Substitutions in a minibinder against a MerR-type domain

The target is an HTH merR-type domain-containing protein from Methylomicrobium, and the sequence used may cover just one domain. Its site is mainly helical, with contributions from loops and a strand. All structures and binding effects here are predicted by computer, not measured in a laboratory.

Target sequence: MIDSTKLRPSQVAVLIYAWLKRHRYDIDFKNDIAMLLAENRRIGRRSNVLKYGRIPYTKGLDGKAYYDWADIKMLIKDRLEPICKELERQRLEKAAKAAKGARLPYAT

Starting binder, 87 residues: SKSKKKLKMTKEELEKLIEEFLSNGGGDEDQDDFAEELIKKQGIEDEEDKQVLFEAMKKAFGQYFNDEISIDDLVILIYQLLEEFNE

Modelled complex:
Amino acid sequence: MIDSTKLRPSQVAVLIYAWLKRHRYDIDFKNDIAMLLAENRRIGRRSNVLKYGRIPYTKGLDGKAYYDWADIKMLIKDRLEPICKELERQRLEKAAKAAKGARLPYAT
Amino acid sequence: SKSKKKLKMTKEELEKLIEEFLSNGGGDEDQDDFAEELIKKQGIEDEEDKQVLFEAMKKAFGQYFNDEISIDDLVILIYQLLEEFNE
């Protein structure tokens, strides 16, 4: 049984959306995930490649990009999950500082 | 050797269900009912998983009706969504 599934960037975006919500990551990607993938495919997008790595894809006979779900699962595990956890850590740290500074006016 | 645990739906069963649903019009209200039926058939019981899956399926139908993906792409996407939640 071959476990690879060929996916268009917009399909990958839906699968990553489902993953984010299932794991309760409250992350607002400014661009949709399909745009993130398109940027990753472009030559000269070094900041994107440094952040996410070069994400494998193939061109179909229609000239369009297709992704293997197994590769996307590795992207999630190796890149997206650590990013999500770091952003969550930063948010909790910011909330803790805000709660500390929001004390009622009682002199200590 | 023992066969593996039977999946709730095969890809072929899902394809038939989706094709039938779309041949009957596939309107917005019917999409909600259809997505809920698929989740029920798959046997997914966690309420948060059901809600996430429901919303993801609605996005998938949106892509299809906006001509962003083909019917084959829609079947693949919904199948993969169901499989990911069948852990």

The site includes the target's helical residues S10, Q11, V14, L15, Y17, A18, K21, R22, W69 and K73, loop residues S4, L7, R8 and R24, and strand residue Y66. The binder meets it with helices 3 and 4. Each mutant carries a substitution in the binder and is compared with the reference, the best design so far, which is initially the starting binder.

Q: Is K59Y predicted to make this a better binder?

A: No, a worse one. The lysine, in helix 3, lies against the target's V14 and Y17, whereas tyrosine touches only V14. A salt bridge appears between binder E84 and target K73, but apparently does not compensate.

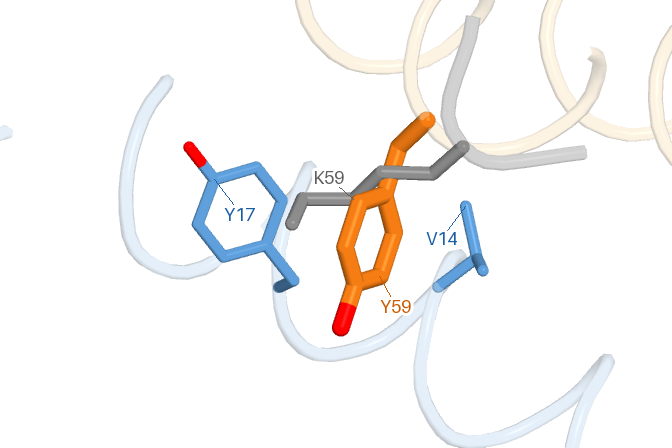
K59Y beside target V14 and Y17, with the old side chain gray, the new one orange and target residues blue. These views use one predicted model apiece and draw its polar contacts as dashes; only those that persist from model to model count as bonds in the text.

Q: Does predicted binding get worse or better with F85Y?

A: Much worse, most likely. This phenylalanine in helix 4 rests against the target's A18 and R22, and with tyrosine the binder cannot be placed reliably. The added hydroxyl may lack room or a hydrogen-bonding partner.

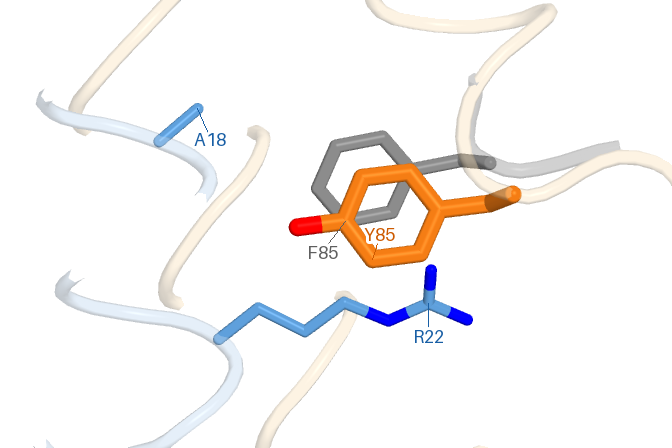
F85Y with target A18 and R22.

Q: How does F85M stack up against the reference on predicted binding?

A: Far behind it, again without a dependable binding mode. Methionine is nonpolar but flexible and has no ring. Taken with the tyrosine result, this suggests that the surface at target A18 and R22 favors phenylalanine's particular shape and greasiness.

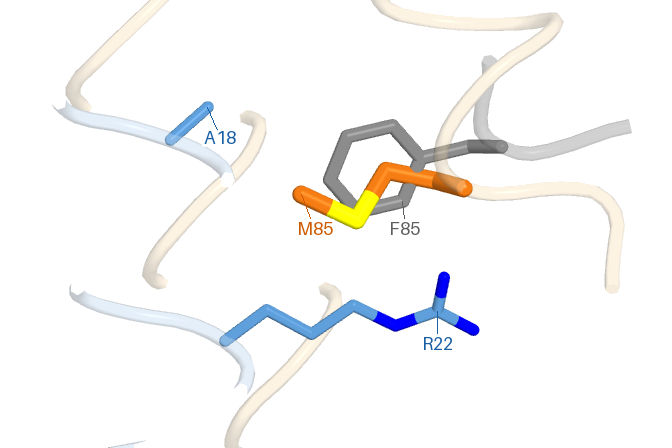
F85M with target A18 and R22.

Q: Is E55R expected to improve the binder?

A: No, it is predicted to weaken it. The glutamate in helix 3 hydrogen-bonds to the target's Y17, while arginine merely leans against that residue. Losing the bond and adding positive charge near a basic surface probably both hurt.

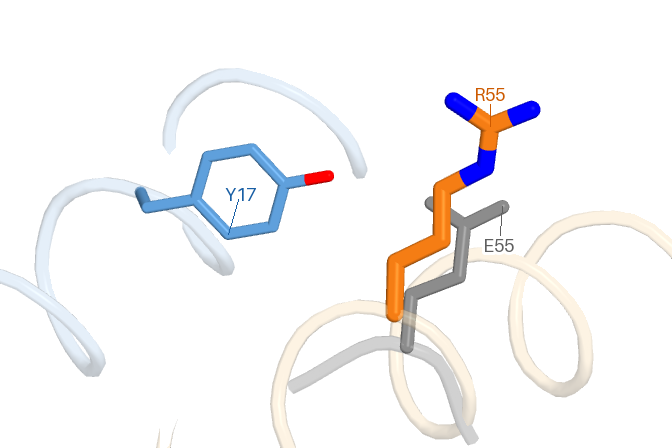
E55R with target Y17.

Q: Is modelled binding worse or better with I76Y?

A: Considerably worse. The isoleucine in helix 4 only grazes the target's T5, K6, L7 and Q11, yet tyrosine leaves the complex without a trustworthy arrangement. Such light contacts do not explain the loss, though the ring may crowd the target's N-terminal segment.

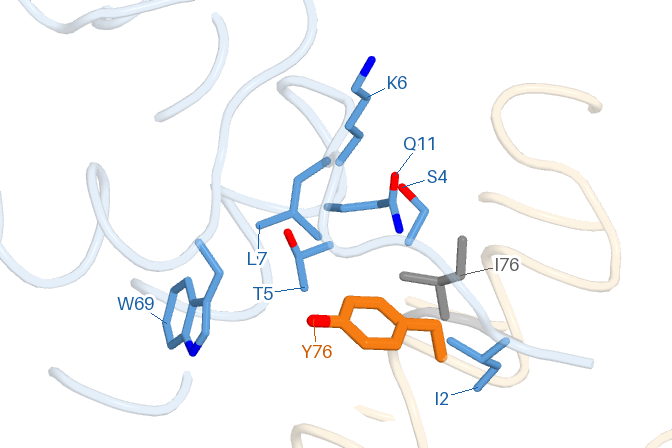
I76Y with target I2, S4, T5, K6, L7, Q11 and W69.

Q: Where does D49Y stand against the reference in computed binding?

A: Behind it. The aspartate in helix 3 forms a salt bridge with the target's R22. Tyrosine touches and hydrogen-bonds to the same arginine, but neutral contact seems a poor exchange for paired charges.

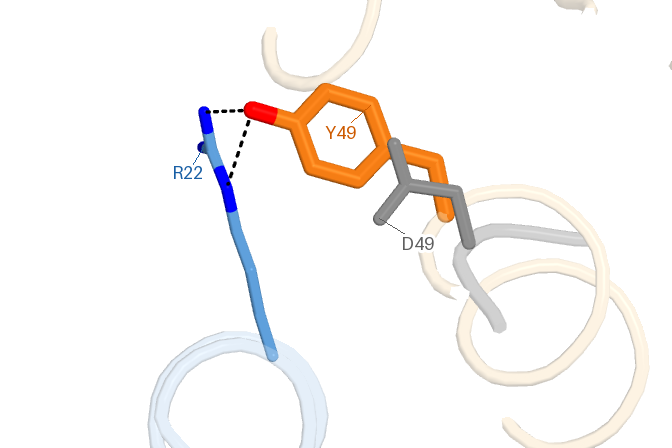
D49Y with target R22.

Q: Does L77R give a better binder in the prediction?

A: No, a far worse one. This leucine in helix 4 nestles against the target's Q11, V14 and L15, and the mutant has no convincing docked position. Burying a charge against this largely nonpolar patch is probably costly.

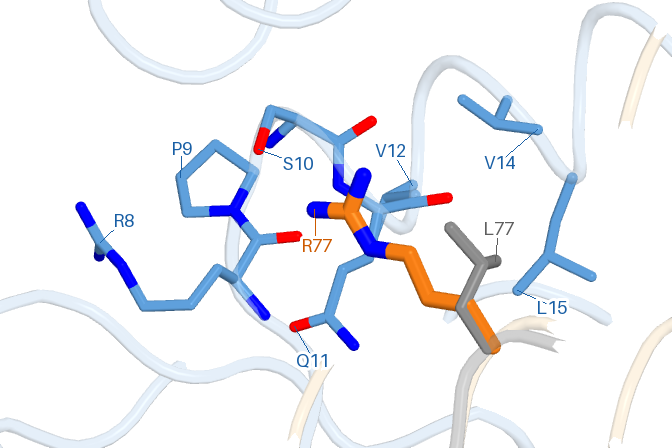
L77R laid onto the earlier design's pose, with target R8, P9, S10, Q11, V12, V14 and L15.

Q: Which way does predicted binding move with D73H?

A: Sharply downward. The aspartate in helix 4 touches the target's Q11 and shares a backbone hydrogen bond with it. Histidine leaves the binder's placement uncertain, perhaps because it removes negative charge and adds a rigid ring.

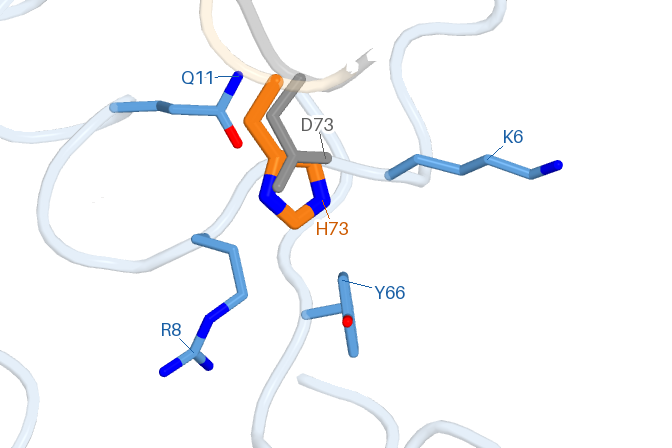
D73H with target K6, R8, Q11 and Y66.

Q: How does D73L compare with the reference on expected binding?

A: It trails. Leucine keeps both the backbone hydrogen bond and the contact with target Q11, so these do not account for the decline. The missing negative charge may matter, with the target's K6 and R8 nearby.

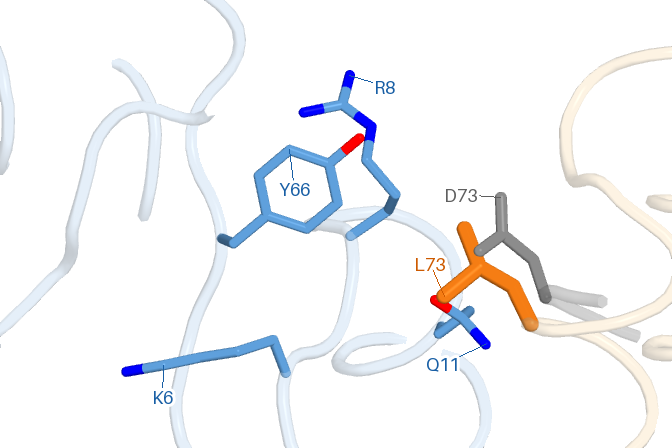
D73L with target K6, R8, Q11 and Y66.

Q: Is D49K predicted to strengthen binding?

A: No, it is predicted to weaken it greatly, and no reliable complex emerges. Lysine puts a positive charge where aspartate pairs with the target's R22. Repulsion would explain why this costs more than the neutral tyrosine does.

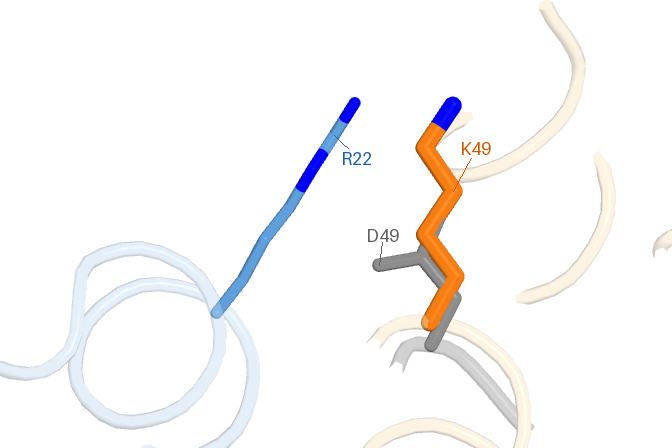
D49K with target R22.

Q: Does binding get worse or better with I76R, as modelled?

A: Worse, most likely. Arginine replaces isoleucine's glancing contacts with a hydrogen bond to the backbone of target K6, so a new bond is no guarantee of improvement. Arginine and tyrosine are both larger and more polar than isoleucine, which may suit this spot poorly.

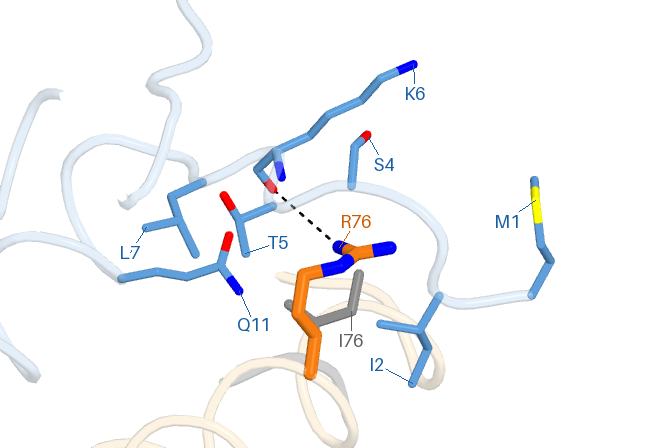
I76R with target M1, I2, S4, T5, K6, L7 and Q11.

Q: How does D73W measure up to the reference on predicted binding?

A: Far below it. In place of aspartate's hold on target Q11, there is no well-defined binding mode. Tryptophan, like histidine, does worse here than leucine, suggesting that a ring adds a penalty beyond the lost charge.

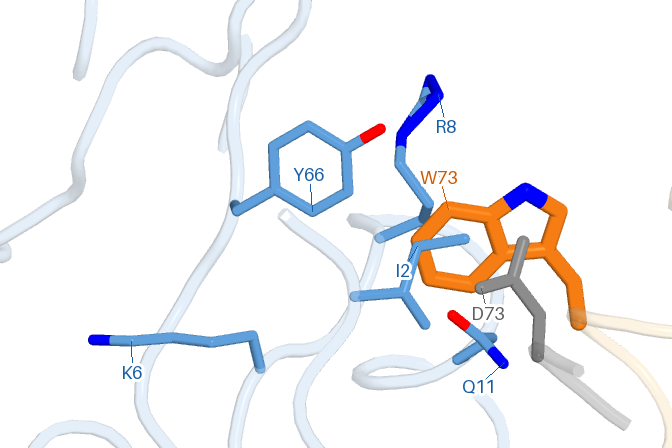
D73W with target I2, K6, R8, Q11 and Y66.

Q: Does E84L make for a better binder by prediction?

A: No, a worse one. The glutamate in helix 4 lies against the target's W69 and hydrogen-bonds to it. Leucine keeps the backbone hydrogen bond with target R22 but trades W69 for A18 and W19. These nonpolar contacts apparently cannot replace the polar link.

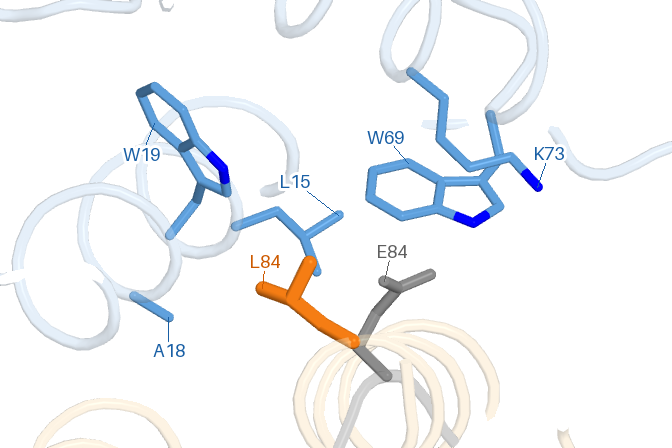
E84L with target L15, A18, W19, W69 and K73.

Q: Is predicted binding worse or better with D73E?

A: Better, most likely. Glutamate has the same contact and backbone hydrogen bond with target Q11 as aspartate, so the contacts do not explain the gain. Alone among the replacements here it keeps the negative charge, and its extra length may bring that charge nearer the target's R8. This mutant becomes the reference.

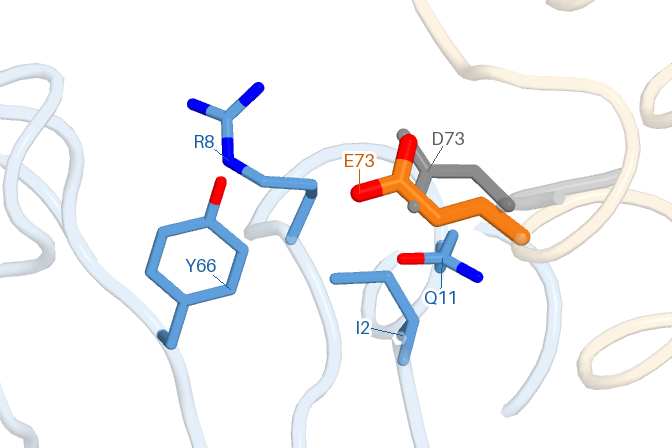
D73E with target I2, R8, Q11 and Y66.

Q: How does adding E48H stack up against the D73E reference on computed binding?

A: Ahead of it. The glutamate in helix 3 forms a salt bridge with the target's R24. Histidine gives that up, but hydrogen-bonds to the backbone of target K21 and R22 and settles against R22 and R24. This closer fit plausibly outweighs the lost charge pair. The reference now carries both D73E and E48H.

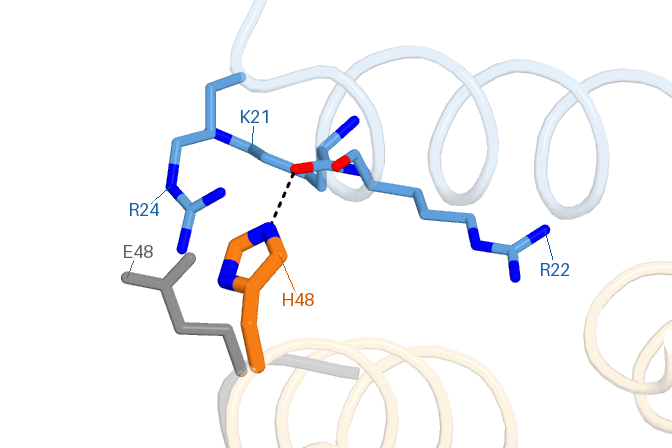
E48H with target K21, R22 and R24.

Q: Is E68D expected to make this a better binder?

A: No, it is predicted to be about the same. This loop glutamate just brushes the target's R8 and S10, and the shorter aspartate brushes only R8. Binder Q80 gains a hydrogen bond to target S4, without evident benefit. Keeping the charge at a peripheral position seems to change little, and the substitution is not retained.

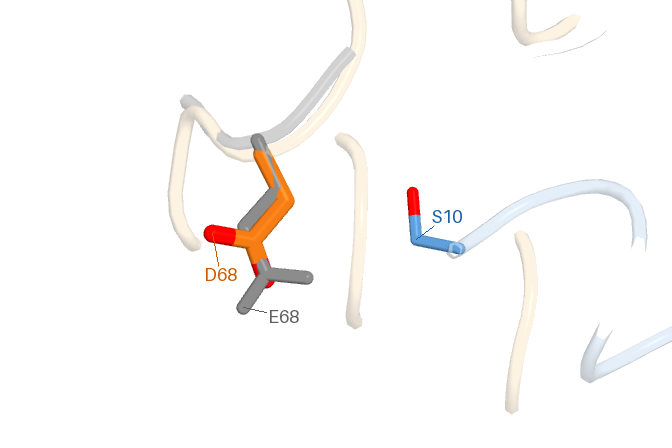
E68D with target S10.

The best design overall combines D73E and E48H. It is predicted to bind far better than the starting binder, with a confidently modelled interface.

Final sequence: SKSKKKLKMTKEELEKLIEEFLSNGGGDEDQDDFAEELIKKQGIEDEHDKQVLFEAMKKAFGQYFNDEISIDELVILIYQLLEEFNE

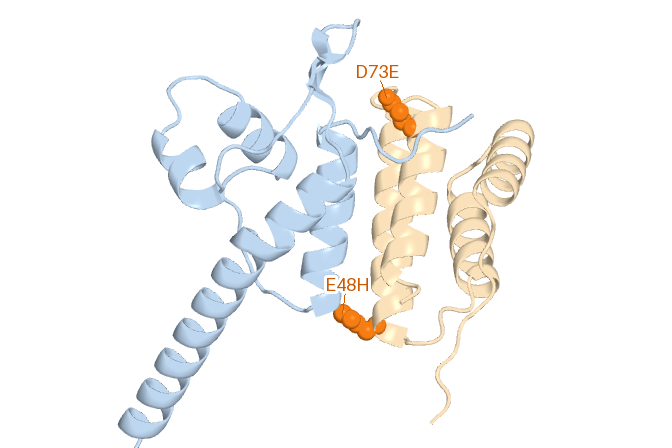
The whole final complex, with the target pale blue, the binder pale orange and the side chains changed by D73E and E48H as orange spheres.

For this target, the predictions favor a nonpolar center: binder L77 against target V14 and L15, and binder F85 against target A18 and R22. Binder V52 and L81 add to that center, while Q63 and Q80 contact target S10 and W69 respectively, though none of these is varied here.

Around the center, the predictions favor acidic binder residues: D49 for target R22, E55 for target Y17, E84 for target W69, and glutamate over aspartate at position 73, by target Q11. They also favor histidine at binder position 48, reaching the target backbone, lysine at 59, spanning target V14 and Y17, and isoleucine at 76. Either acid serves at 68. They argue against positive charge at binder positions 49, 55, 76 and 77, rings at 73 and 76, replacing F85 even with similar residues, and giving up the acids at 49, 73 or 84 for neutral side chains.